Engineer: The target is an ArpU family transcriptional regulator from Bacilli, possibly just one domain of it. Its sequence is: MTLVPEINKKETKKNARAVLSQYRRLNRISERAPIDLKSPIITDMPRSGAQNGSQDAFLEWIDAEIERDAIVAALAKLGLVSRQILYYSFCDLEKRSNYEIGRLIGGYSDKNVEKLKAIALVEFADAYKKGKLLTLKK

The starting design is a 73-residue minibinder: SYLEDAKEQLREKFENGYVLDEAEYEEALDNILDAVRRASEAAGDLSAAELEELAEEIRIALFKIFKEHMAAQ

Where does it sit on the target?

Analyst: On a largely positive surface. The target's helices supply K10, K13, R17, N98, Y99, K111, E114, K115 and K117, among others, and loop residues K95 and S97 adjoin them. All structures and binding changes here are computed predictions, unconfirmed by measurement.

Engineer: Each mutant is built on the incumbent, the best design so far, and compared with it. What does D34I do?

Analyst: Binder D34, in helix 2, hydrogen-bonds to target S97 and rests against it. The mutant scores far below the starting design. It has no reliable placement on the target, so I can only infer that losing the hydrogen bond matters.

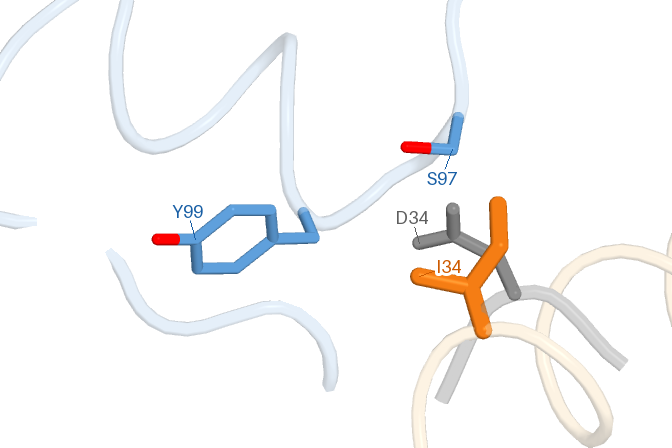
D34I with target S97 and Y99, showing the old side chain in gray, the new one in orange and target residues in blue. Here and below, any dashes link polar atoms that lie close in one sampled model; the text follows the consensus of the predictions, so the two can differ.

Engineer: What about K13H, in helix 1?

Analyst: The binder's K13 lies against target E114 and forms a salt bridge with it. The calculation strongly disfavors histidine and leaves the binding position uncertain. Being shorter and mostly neutral, histidine probably cannot replace that charge pair.

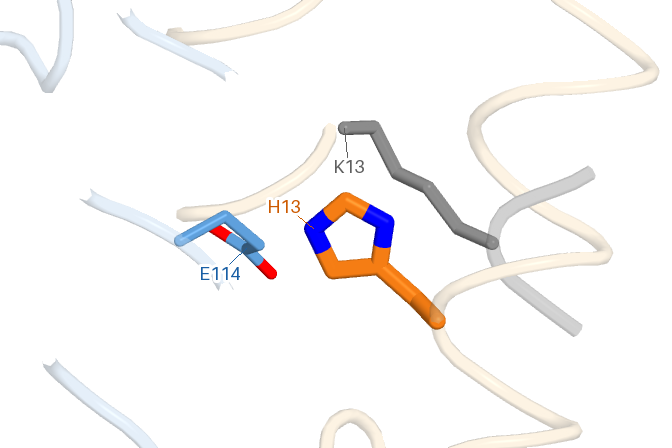
Binder mutation K13H with target E114.

Engineer: And E27H, in helix 2?

Analyst: Binder E27 forms salt bridges with target R17 and K117. This mutant comes out far behind, with no dependable model of the complex. Those basic residues presumably need an acidic partner.

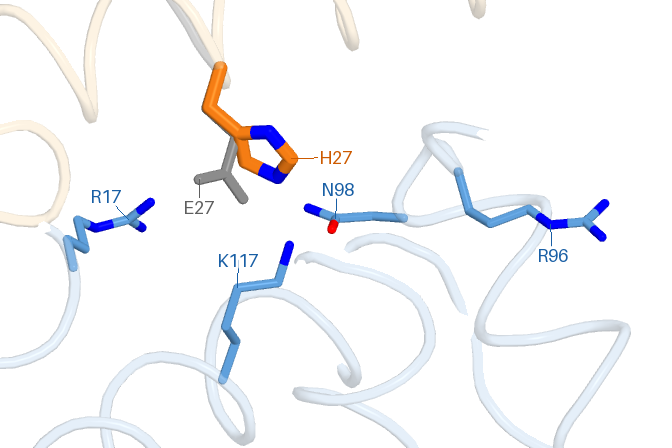
E27H laid onto the earlier design's pose, with target R17, R96, N98 and K117.

Engineer: How does E24Y fare, one turn earlier?

Analyst: Binder E24 pairs with the charges of target K13 and R17 and also leans on R17. Tyrosine scores far below the incumbent. Its contacts cannot be trusted, but lost charge and added bulk are both plausible causes.

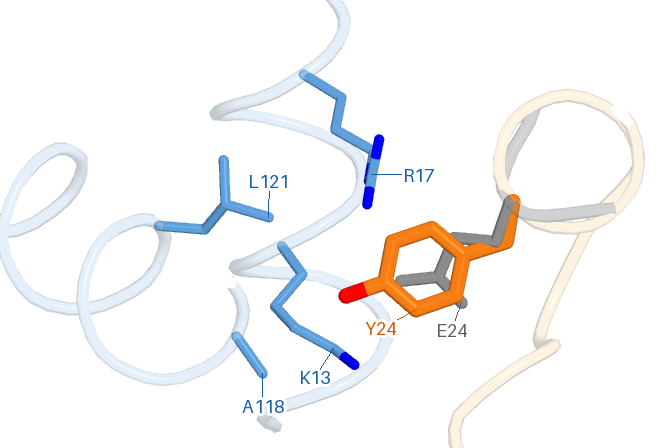
E24Y laid onto the earlier design's pose, with target K13, R17, A118 and L121.

Engineer: What happens with F14I/E22L?

Analyst: Neither binder F14 in helix 1 nor E22 in helix 2 touches the target consistently. The pair comes out ahead in the prediction and becomes the incumbent. The new side chains make no lasting contact either, so the interface doesn't explain the gain. The binder's own packing may change, but neither mutation can be credited separately.

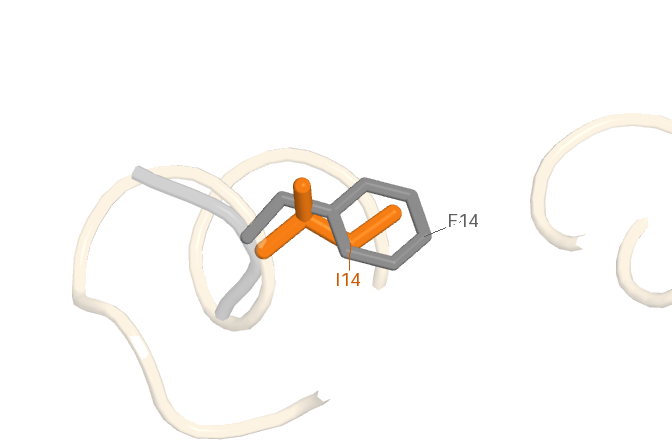
F14I, with no target residue near enough to draw.

Engineer: With those carried forward, what does Y18N do?

Analyst: Y18, in the binder loop between helices 1 and 2, lies against target E114 and K115. Asparagine is heavily disfavored, and no convincing bound arrangement emerges. A small amide probably cannot cover those long side chains as an aromatic ring does.

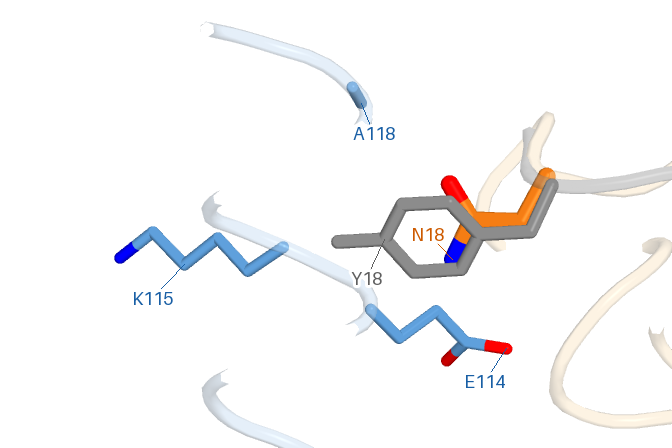
Y18N laid onto the earlier design's pose, with target E114, K115 and A118.

Engineer: And D34S/R38I, both in helix 2?

Analyst: Binder D34 hydrogen-bonds to target S97, while R38 rests on target Y99. The mutant falls far behind in the prediction and cannot be placed with confidence. Serine may be too short for the hydrogen bond, or branched isoleucine may fit the ring poorly. The effects cannot be separated.

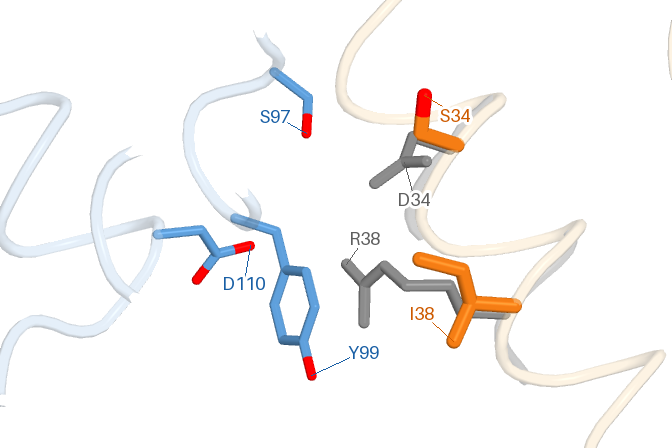
D34S/R38I laid onto the earlier design's pose, with target S97, Y99 and D110.

Engineer: What about E12D/R38D?

Analyst: Binder E12, in helix 1, forms a salt bridge with target K111, and R38 has its contact with target Y99. Together the mutations score far below the incumbent, leaving the bound geometry unresolved. Aspartate shortens the reach at 12 and puts negative charge near target D110 at 38. Either could be responsible.

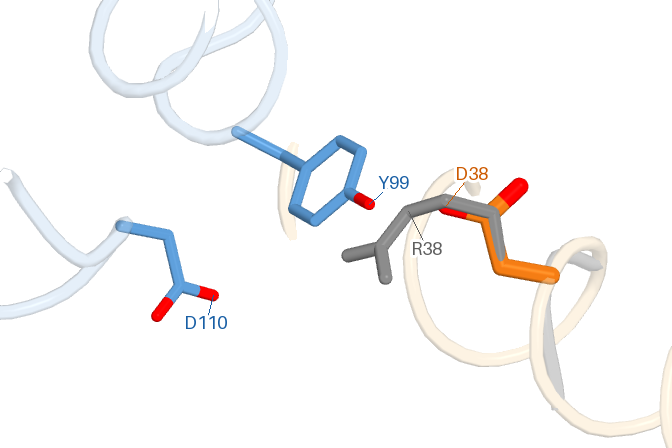
R38D laid onto the earlier design's pose, with target Y99 and D110.

Engineer: E24D keeps the charge and removes a methylene. How does it compare?

Analyst: Binder E24 bridges target K13 and R17 while lying against R17. Aspartate comes out behind in the prediction. It keeps the salt bridge to R17 but loses the packing there and the link to target K13. Elsewhere, binder E12 loses its bridge to target K111. Position 24 appears to need length as well as charge.

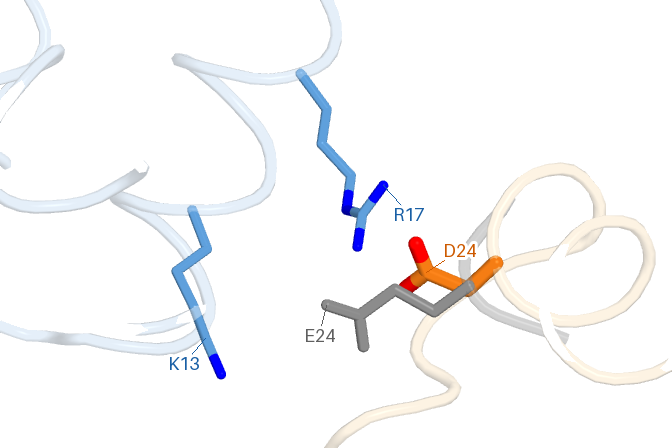
E24D with target K13 and R17.

Engineer: What does Q9M do?

Analyst: Binder Q9, in helix 1, has no persistent contact with the target. The calculation favors methionine, so Q9M joins the incumbent. M9 has no regular target partner either, which leaves the gain unexplained by contacts. Methionine suits helices and might help the binder pack internally, but that is conjecture.

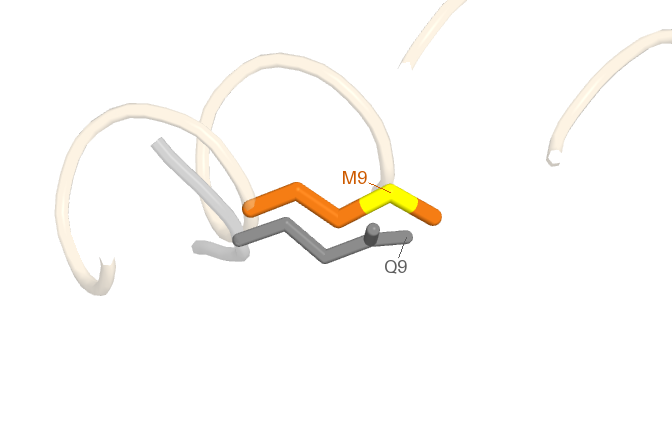
Q9M, with no target residue near enough to draw.

Engineer: And L20D, in the loop?

Analyst: Binder L20 sits against target K10. The mutant scores above the incumbent and replaces it. D20 still touches K10, with no steady salt bridge appearing. An acid probably suits the surroundings of target K10 and K13 better than leucine, since opposite charges attract even without a fixed pairing.

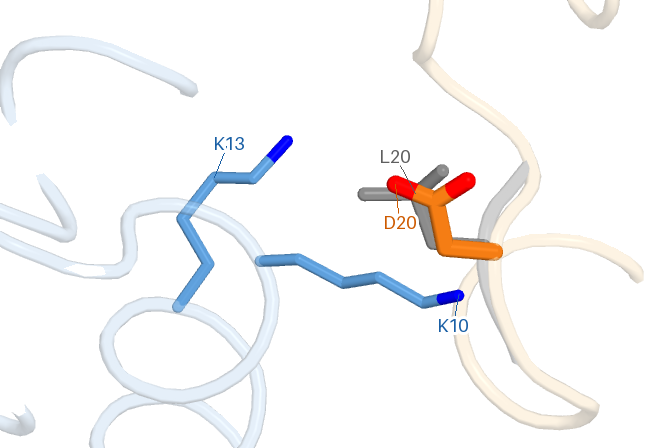
L20D with target K10 and K13.

Engineer: How does E24Y behave on this updated background?

Analyst: Binder E24 still pairs with target K13 and R17. Tyrosine again comes out far behind in the prediction. This time the contacts are readable: the ring lies against R17, the salt bridges at 24 are gone, and binder E27 loses the packing it has on target K117 in the incumbent. Surface contact seems a poor substitute for charge here.

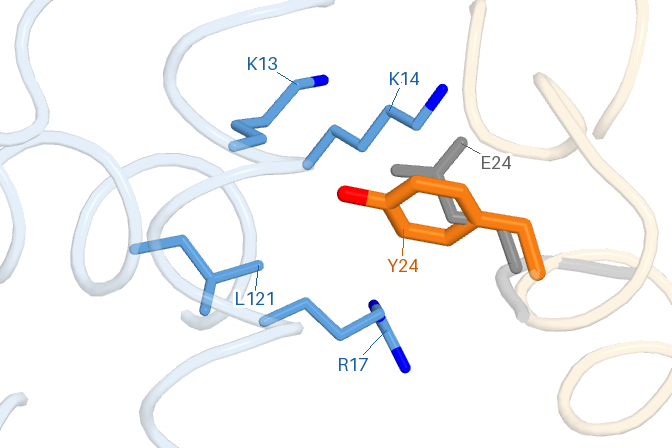
E24Y with target K13, K14, R17 and L121.

Engineer: What about D30H/D34L?

Analyst: In helix 2, binder D30 forms a salt bridge with target K95, and D34 hydrogen-bonds to target S97. The calculation strongly disfavors the pair. H30 touches K95 and hydrogen-bonds to its backbone, L34 only grazes S97, and binder N31 gains contact with S97. These apparently fail to replace what the aspartates provide, though the loss can't be assigned to one mutation.

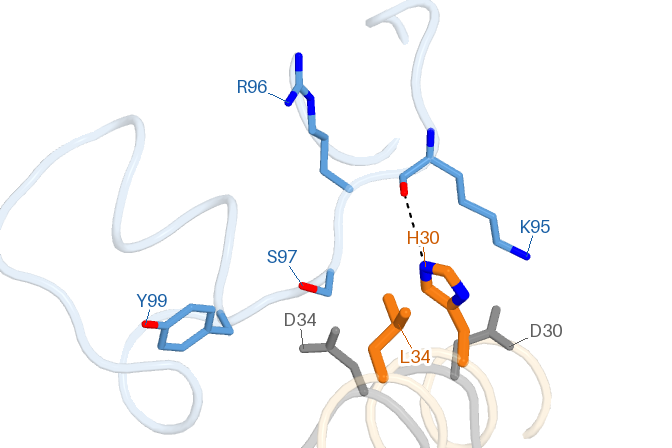
D30H/D34L with target K95, R96, S97 and Y99.

Engineer: And N31T/R38Y?

Analyst: Binder N31, also in helix 2, nestles against target N98 and hydrogen-bonds to its backbone, while R38 meets target Y99. The mutant scores far below the incumbent. Yet T31 keeps those interactions and adds target D110, and Y38 touches target Y99 and R103. Binder K13 also gains a salt bridge to target D110, while binder E27 and D34 gain contact with target N98 and Y99, respectively. The contacts don't explain this result, a reminder that a busier interface need not be predicted to bind better.

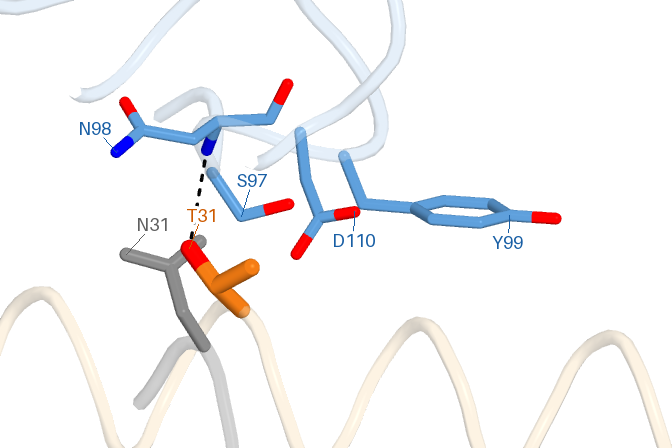
N31T with target S97, N98, Y99 and D110.

Engineer: What does D30V do by itself?

Analyst: It replaces the binder acid paired with target K95, and the prediction puts it far behind. V30 has no sustained contact with the target. As this is a single mutation, it points more directly to the value of that salt bridge, although valine's modest helix propensity could contribute.

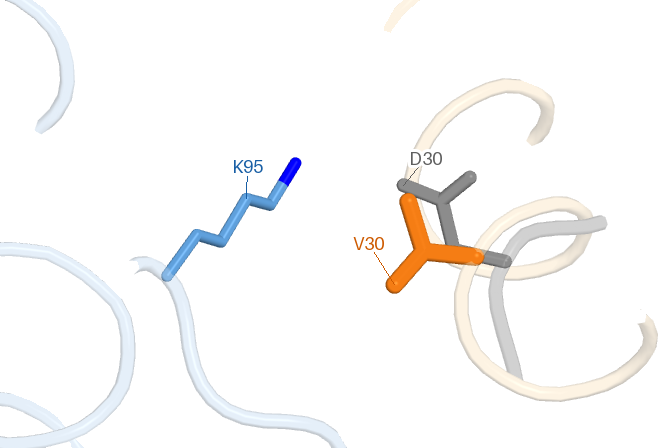
D30V with target K95.

Engineer: How about lengthening the loop's acid with D20E?

Analyst: Binder D20 rests against target K10. Glutamate scores about level with it, so the incumbent keeps D20. E20 retains the K10 contact and adds a salt bridge to target K13, without a clear predicted benefit. That fits the idea that this position responds to negative charge more than to a particular pairing.

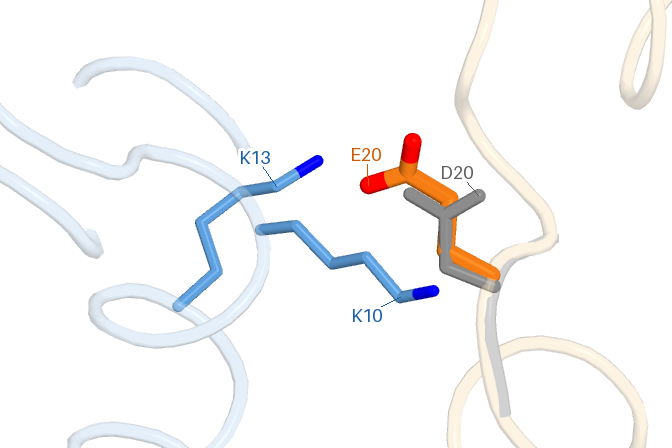
D20E with target K10 and K13.

Engineer: And Y18D, in the same loop?

Analyst: In the incumbent, binder Y18 covers target E114, K115 and A118. Aspartate is strongly disfavored by the calculation. The ring's packing disappears, and D18 sits close to the like charge of E114. Binder D20 gains a salt bridge to target K10, but binder E12 and E24 lose theirs to target K111 and K13, respectively. Since neutral asparagine also fares badly, lost packing is the likely common cause, with repulsion perhaps adding to it.

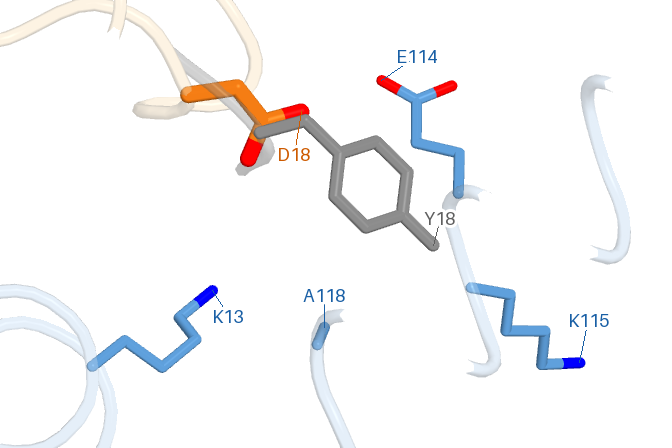
Y18D with target K13, E114, K115 and A118.

Engineer: What happens with E12I/D20E?

Analyst: Binder E12 pairs with target K111, and D20 touches target K10. The combination comes out behind in the prediction. I12 has no stable target contact, while E20 again touches K10 and bridges to target K13. Because D20E alone makes little difference, the cost probably comes from E12I and its missing salt bridge.

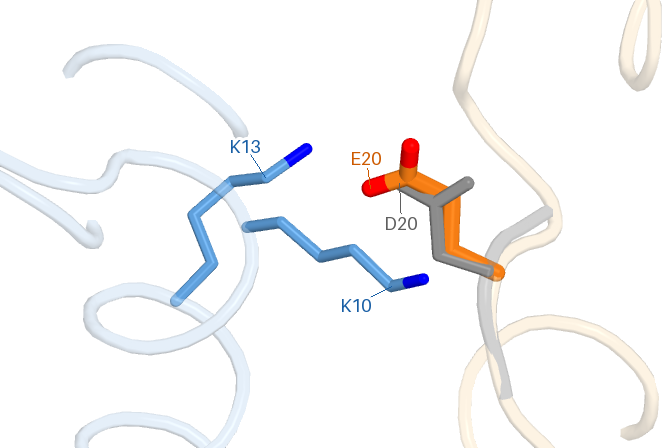
The D20E mutation of E12I/D20E, with target K10 and K13.

Engineer: And K13Y?

Analyst: Binder K13 offers target E114 both packing and an opposite charge. Tyrosine scores far below the incumbent. It still lies against E114 but cannot form the salt bridge. Together with the histidine result, this suggests that the position needs its positive charge.

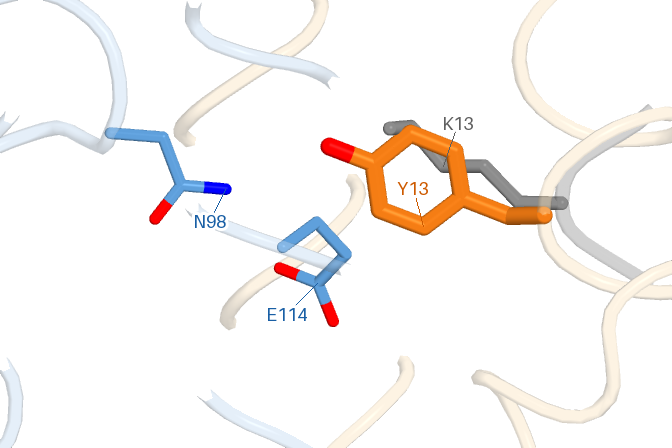
Binder mutation K13Y with target N98 and E114.

Engineer: Which design is best overall?

Analyst: The one carrying Q9M/F14I/L20D/E22L. It comes out far ahead of the start in the prediction, and its interface is modelled with confidence. Its sequence is: SYLEDAKEMLREKIENGYVDDLAEYEEALDNILDAVRRASEAAGDLSAAELEELAEEIRIALFKIFKEHMAAQ

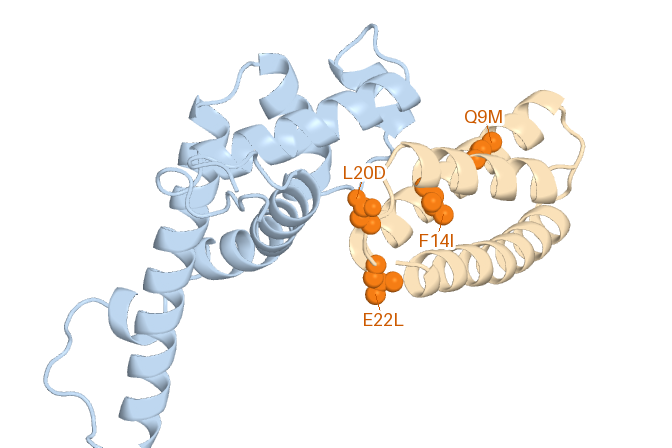
The whole final complex, with the target in pale blue, the binder in pale orange and side chains that differ from the start as orange spheres.

Engineer: So what does this target want from a binder?

Analyst: The predictions favor acids facing its lysines and arginine. In binder helix 2, that means E24, long enough to reach both target K13 and R17, E27 for target R17 and K117, and D30 for target K95. Helix 1 supplies E12 for target K111 and a positive K13 for target E114. In the loop, the predictions favor the ring of Y18 over target E114, K115 and A118, and either acid at 20 beside target K10.

They also favor keeping binder D34 as a hydrogen-bond partner for target S97. Binder N31 against target N98 and R38 against target Y99 are sensible to retain, though the evidence for them comes only from double mutants. Q9M and F14I/E22L help in the calculation without steady target contact, so positions outside the interface deserve attention too.

What the predictions discourage is trading a salt bridge for a neutral side chain, shortening E24, making position 34 hydrophobic, or replacing the Y18 ring with a small polar or acidic group.